Student: How does a binder grip a site that mixes greasy side chains, charged groups and strand backbone, when any polar group it covers must give up water? Our target is a bacterial HTH asnC-type domain-containing protein, and the design is an 84-residue minibinder.

Target: MDRTDRQLLTLLQQDATQSYVALGQAVGLSGGTVHERVRKLRERGVIRRTTVDVDPAAVGKAVAAFVLIEANAWMGDPPTARALAELPWVQEAHVVAGAASVLVKVRAGSPEELQAVLKRLYGIAGVTGTQTIVVLETFFERPVDTGE

Starting design: MSRDERRRERRRAVARFFERFMRELDELERGGKVSRSEANRLFSEHQVVFRYDPDDDEFNRLNIRMDMQLAAAYRALRRAARRQ

This is the structural model for those sequences.
Amino acid sequence: MDRTDRQLLTLLQQDATQSYVALGQAVGLSGGTVHERVRKLRERGVIRRTTVDVDPAAVGKAVAAFVLIEANAWMGDPPTARALAELPWVQEAHVVAGAASVLVKVRAGSPEELQAVLKRLYGIAGVTGTQTIVVLETFFERPVDTGE
Amino acid sequence: MSRDERRRERRRAVARFFERFMRELDELERGGKVSRSEANRLFSEHQVVFRYDPDDDEFNRLNIRMDMQLAAAYRALRRAARRQ
């Protein structure tokens, strides 16, 4: 992946609705050349998907929490990943080093909803405990730096 | 001391803490201005990592309600400060 590809990724992360012609003007390429570069970036999995960023408060999910999941067994397996992926409240799930086995980020709009999520997490095979840290404020969330 | 007594005492402690927090917050709001240092102190004193107890739904519910009210209060205070 060359410098031009990194520039295209940066521009697409800012606004993925730009035309290939507009992107080409920004990086000094034809729209057709940009189209082909973007196609290859998708084919190789560098661009995983194109989505929108939704305000969680606007959809009634104003509260974020991080949950550390403790386990008495290895949690980095496909059944654990599937169990977590089936919970729509779970926005992120990570196997982590240290005493805790998994770190998840969850979104909820009510105490009842968050309690239901925590009950479901505790029900995953091998889980021995959970610790919850409710987010007071998110200063920012942003895409990965593409490093040009 | 029995497990049931320990659980009841723990739940009472959470409830008393939350009631004191809500009173302090109301006093700050009634004062018309929210001092940045007072707000920071109030929220830093209540920063608690909550450990879920699968055998005590009431304890879990109280902690969750407290934490979500803290988050809502924090956001409300930050919005008010930006509008001054």

Tutor: Every structure and binding outcome here is computed, not measured. Each round mutates the best design so far, the parent, and is compared with it. The starting design has no reliably predicted position on the target.

Student: What does L70Q, in the binder's third helix, do?

Tutor: It gives a comparable predicted binder, so the parent stays. The new glutamine only grazes target Leu136, apparently too lightly to matter.

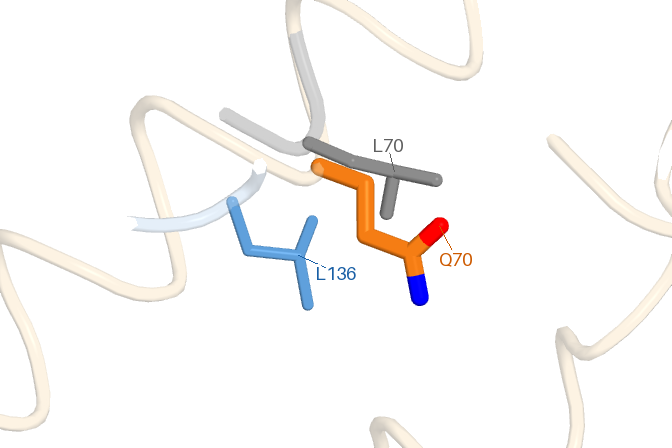
L70Q near target Leu136, with the old side chain gray, the new one orange and target residues blue. Dashes in these pictures mark polar contacts in a single prediction; the text goes by what most predictions agree on, which may be fewer bonds.

Student: And R78H, further along that helix?

Tutor: Predicted binding is about the same, and the mutation is dropped. The binder's placement is uncertain with either residue, so there are no contacts to interpret.

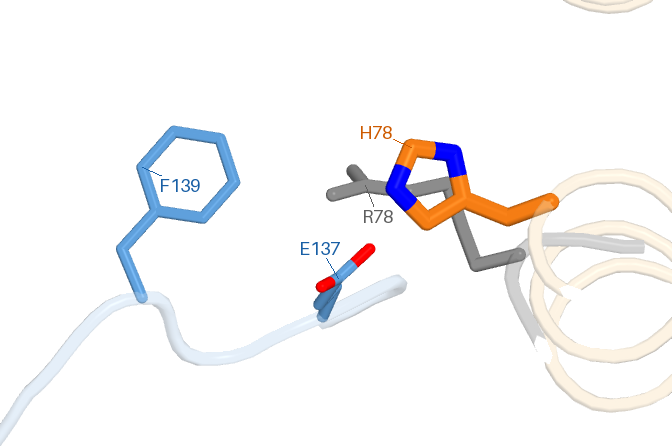
R78H with target Glu137 and Phe139.

Student: What about D67A, also in helix 3?

Tutor: This is a better predicted binder and becomes the parent. The design now has a defined position, with its Ala67 against Val134 on a target strand. Burying aspartate's charge beside valine would be costly, so a small nonpolar methyl probably suits this spot.

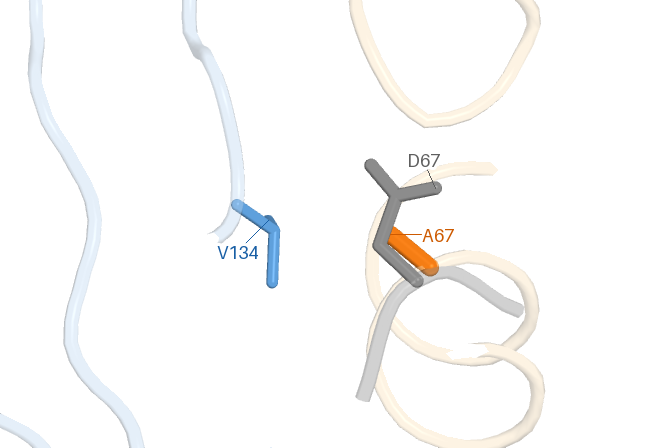
D67A with target Val134.

Student: How does Y52R fare, in the binder loop before helix 3?

Tutor: It makes a poorer predicted binder, so Tyr52 stays. Both residues lie against target Leu118, Lys119 and Tyr122 and make a backbone hydrogen bond to target Thr130, so the contacts alone don't explain it. Perhaps a ring covers this helical surface better, or arginine's charge is unwelcome near the lysine.

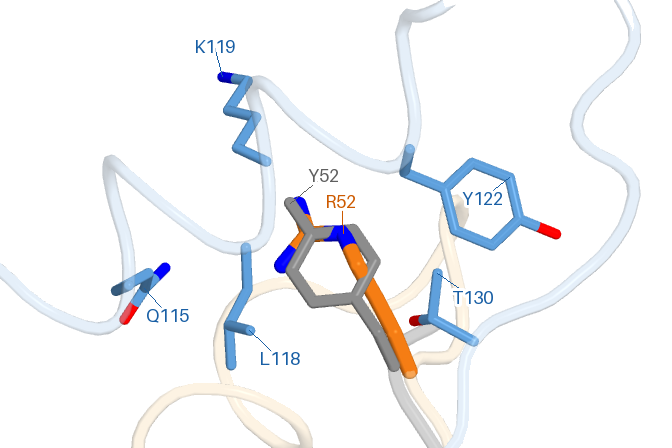
Y52R with target Leu118, Lys119, Tyr122 and Thr130.

Student: And F50H, in the same loop?

Tutor: The result is a poorer predicted binder and is discarded. The parent's Phe50 rests on target Leu118 and Thr132 while its backbone hydrogen-bonds to that of Thr132. With histidine, the binder's placement becomes uncertain. A more polar ring may be ill suited to the space between the target's helix and strand.

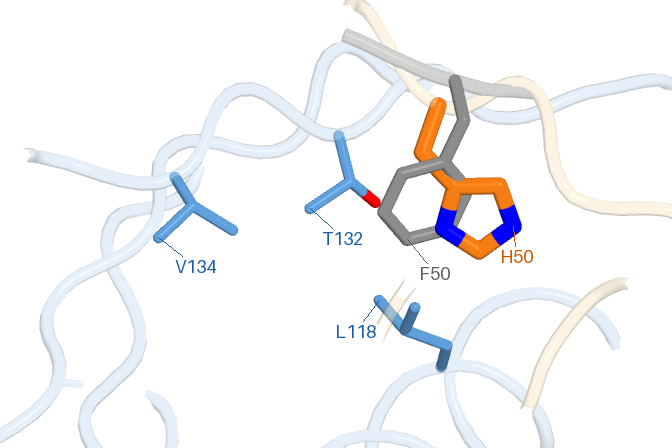
F50H with target Leu118, Thr132 and Val134.

Student: What happens when L70Q is paired with A71V?

Tutor: Together they give a better predicted binder, and both carry forward. Binder residue 70 still only brushes target Leu136. Residue 71 trades alanine's contact with that leucine for valine's contact with target Val134, and binder Arg75 gains a hydrogen bond to the backbone of target Ala62. The added nonpolar bulk is a plausible cause, but A71V is not tested alone, and the neutral result for L70Q comes from a different parent.

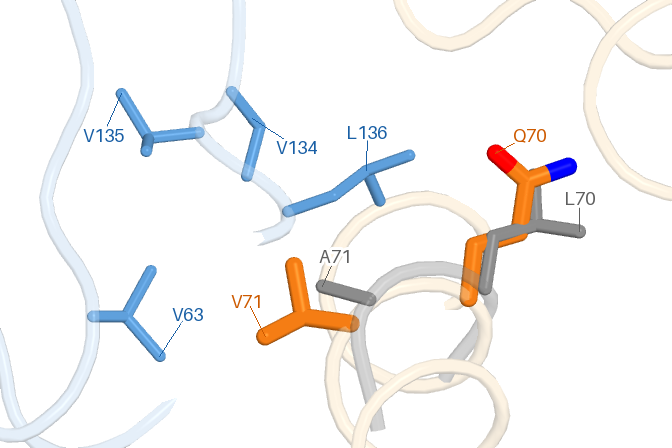
A71V and L70Q with target Val63, Val134, Val135 and Leu136.

Student: What of R36E in helix 2, with I64T and M68F in helix 3?

Tutor: That design is a better predicted binder and takes over as parent. Binder Phe68 keeps methionine's contacts with target Val63, Ser110, Pro111 and Leu114, and also reaches Ala108 and Gly109. Binder Thr64 gives up isoleucine's contact with target Leu118, but stays against Pro111, Leu114 and Gln115 and adds a hydrogen bond to the Pro111 backbone. Binder residue 36 has no lasting contact in either form.

Elsewhere, binder Asp57 and Asn60 engage target Gln115, binder Val71 meets target Val63, and binder Tyr52 loses its backbone bond. A broad ring and a well-placed hydroxyl could both help, though their effects can't be separated.

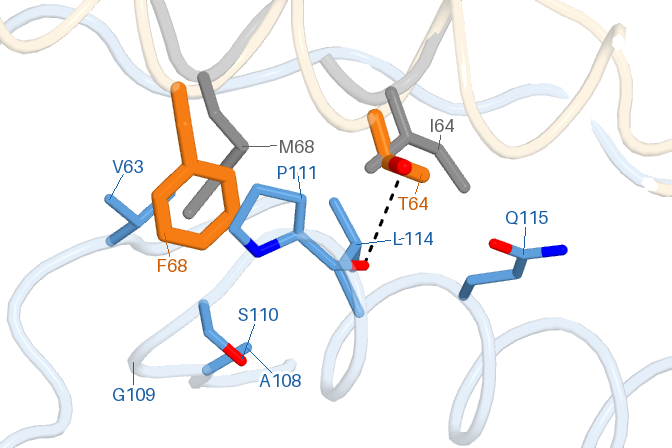
M68F and I64T with target Val63, Ala108, Pro111, Leu114 and Gln115.

Student: How about F50Y, R51A and R65D together?

Tutor: They yield a poorer predicted binder, and none is kept. Binder Arg51 loses its salt bridge to target Glu70, and binder Arg65 its bridge to target Glu112, which the new aspartate may repel. Binder Tyr50 keeps the backbone bond but lies against target Val134 instead of Leu118 and Thr132. Hydrogen bonds from binder Asp57 and Thr64 also disappear. The lost charge pairs are reasonable suspects, but the blame may be shared.

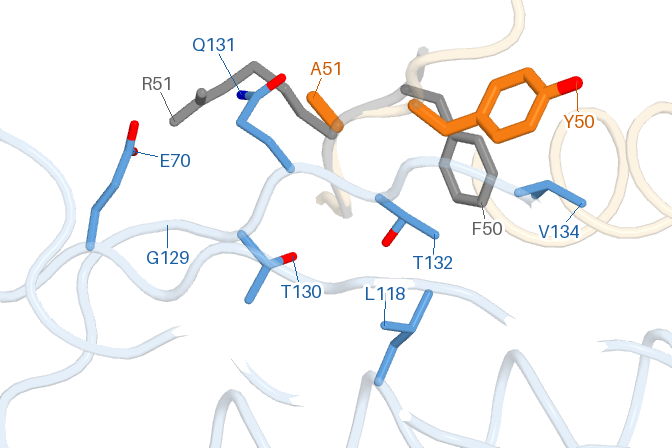
F50Y and R51A with target Glu70, Leu118, Thr132 and Val134.

Student: What does D57Y do, near the start of helix 3?

Tutor: It is neither a better nor a poorer predicted binder, so the parent stands. The backbone bond to target Gln115 remains and the ring adds packing there, while binder Arg65 loses its salt bridge to target Glu112. The gain and loss may cancel.

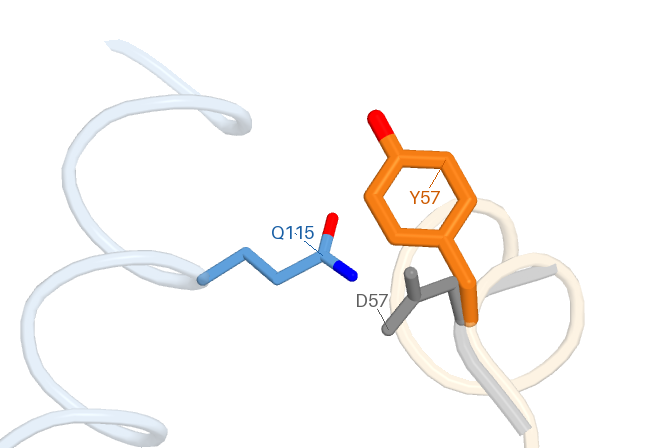
D57Y with target Gln115.

Student: And the round with Y52S and Y74V?

Tutor: A poorer predicted binder results, so both tyrosines stay. Binder Ser52 regains the backbone bond to target Thr130 but loses the ring's packing on Leu118, Lys119 and Tyr122. In helix 3, Val74 still touches target Leu136 but lacks tyrosine's packing and hydrogen bond with Glu137, which also loses its salt bridge to binder Arg82. New contacts, including a salt bridge from binder Asp57 to target Lys119, apparently can't make up for the surface the smaller side chains leave uncovered.

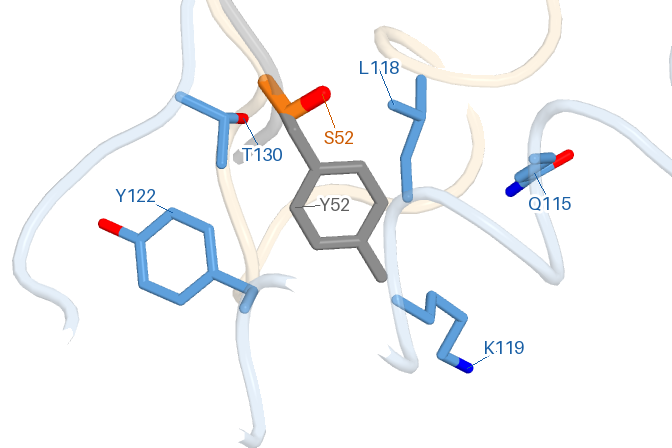
Y52S with target Leu118, Lys119, Tyr122 and Thr130.

Student: What about F68M with V71I?

Tutor: This pair makes a poorer predicted binder and is set aside. Binder Met68 no longer reaches target Ala108 and Gly109, although binder Ile71 touches target Val134 as well as Val63. That fits a preference for the ring at 68, but the bulkier isoleucine could also be responsible.

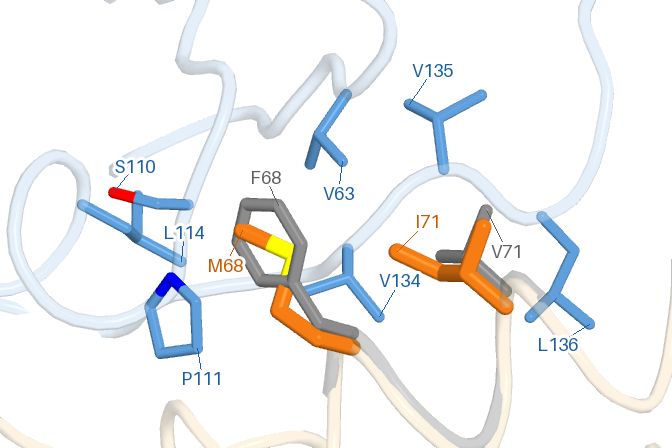
F68M and V71I with target Val63, Pro111, Leu114 and Val134.

Student: And F50Y with T64Q?

Tutor: It is a poorer predicted binder than the parent, which stays. Binder Tyr50 keeps phenylalanine's contacts this time. Binder Gln64 keeps threonine's packing but not its hydrogen bond to target Pro111, perhaps because the longer side chain misplaces its polar group. Binder Asp57 and Asn60 also let go of target Gln115, and binder Arg65 of target Glu112. A cost from tyrosine's hydroxyl can't be excluded.

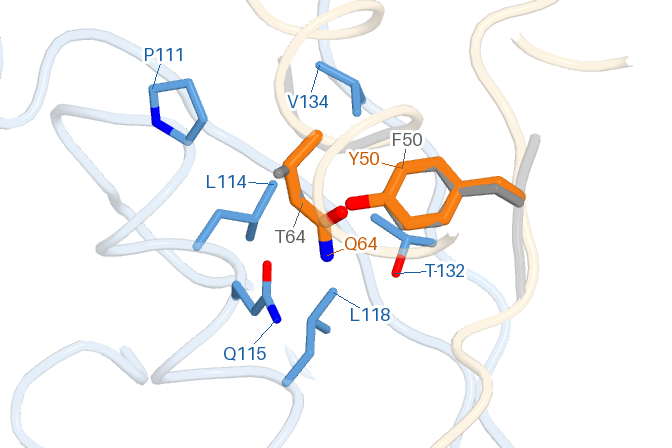
F50Y and T64Q with target Pro111, Gln115, Leu118 and Thr132.

Student: How do A39I, in helix 2, and F50I fare?

Tutor: They produce a better predicted binder, the new parent. Binder Ile50 keeps the backbone bond and packing with target Thr132 but loses Leu118, while binder residue 39 makes no consistent contact before or after. Binder Arg51 gains contact with target Gln131, and binder Val71 with target Val134. Meanwhile, binder Asp57 loses its backbone bond, and binder Arg78 its salt bridge to target Glu137.

These mixed changes don't clearly explain the gain. Isoleucine favors an extended backbone, which might help position 50 pair with the target strand, but A39I could act within the binder's fold.

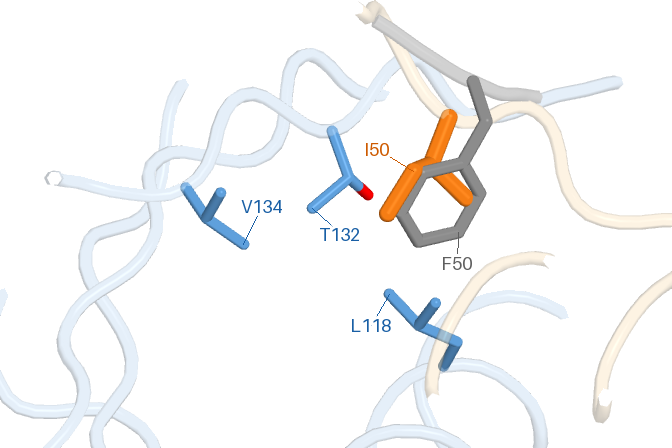
F50I with target Leu118, Thr132 and Val134.

Student: What do N60L, T64S and R65H do in helix 3?

Tutor: The combination is a poorer predicted binder and is not kept. Binder Leu60 reaches beyond target Gln115 to Leu118 and Lys119. However, binder Ser64 loses the hydrogen bond to target Pro111 and the packing on Leu114 and Gln115, and binder His65 lacks the salt bridge to target Glu112. The loop's contacts shift too, with binder Arg51 parting from target Glu70. Threonine's methyl may both pack and orient its hydroxyl, though this round doesn't isolate that.

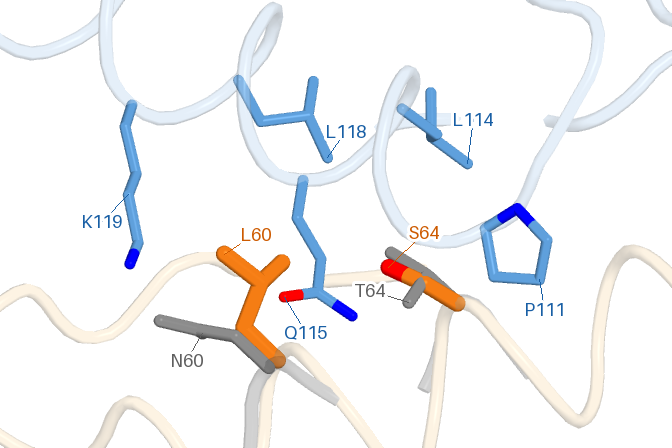
T64S and N60L with target Pro111, Leu114, Gln115, Leu118 and Lys119.

Student: What about Y74F?

Tutor: It is an equally good predicted binder, or nearly so, and the parent is retained. Either ring lies against target Leu136 and Glu137, suggesting that the hydroxyl is dispensable. Binder Arg78 regains its salt bridge to that glutamate without evident benefit.

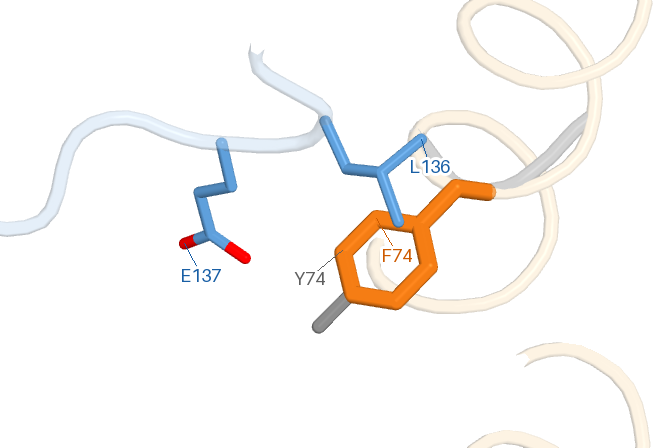
Y74F with target Leu136 and Glu137.

Student: And N63Q with Q69S, both in helix 3?

Tutor: Predicted binding is essentially unchanged, so neither is adopted. Neither binder position keeps in touch with the target, before or after. Among the shifts elsewhere, binder Arg51 swaps its salt bridge with target Glu70 for a hydrogen bond to Gln131.

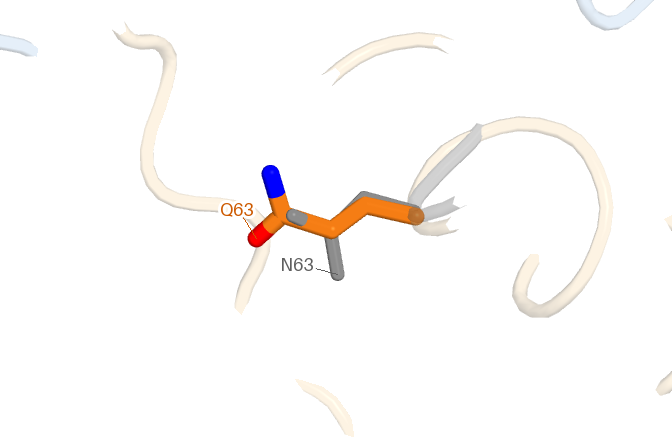
N63Q, with no target residue close enough to be drawn.

Student: Which design comes out best overall?

Tutor: The one carrying R36E, A39I, F50I, I64T, D67A, M68F, L70Q and A71V. It is a far better predicted binder than the start, with a confidently modelled interface.

Final design: MSRDERRRERRRAVARFFERFMRELDELERGGKVSESEINRLFSEHQVVIRYDPDDDEFNRLNTRMAFQQVAAYRALRRAARRQ

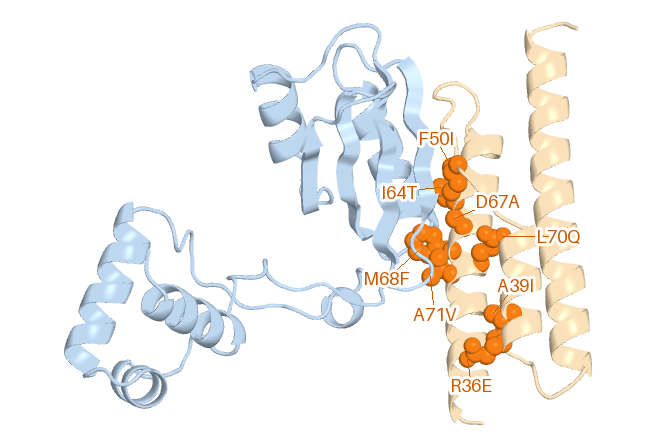
The final complex, with the target pale blue, the binder pale orange and side chains that differ from the start as orange spheres.

Student: So what does this target want from a binder?

Tutor: The predictions favor a largely nonpolar face on helix 3: small Ala67 on target Val134, Val71 on target Val63 and Val134, aromatic Phe68 around target Pro111 and Leu114, and a ring at 74 on target Leu136. At binder position 64, threonine combines packing with a hydrogen bond to the target backbone.

In the binder loop, they favor a nonpolar residue such as Ile50, pairing backbones with target Thr132, and Tyr52 across target Leu118, Lys119 and Tyr122. Around these contacts, binder Arg51, Arg65 and Arg82 complement target Glu70, Glu112 and Glu137, respectively.

Single mutations argue against aspartate at binder position 67, histidine at 50 and arginine at 52. Less certainly, because the mutations come in groups, the predictions also discourage tyrosine at 50, replacing the rings at 52, 68 and 74 with smaller side chains, substituting Thr64, and removing the arginines that face the target's glutamates.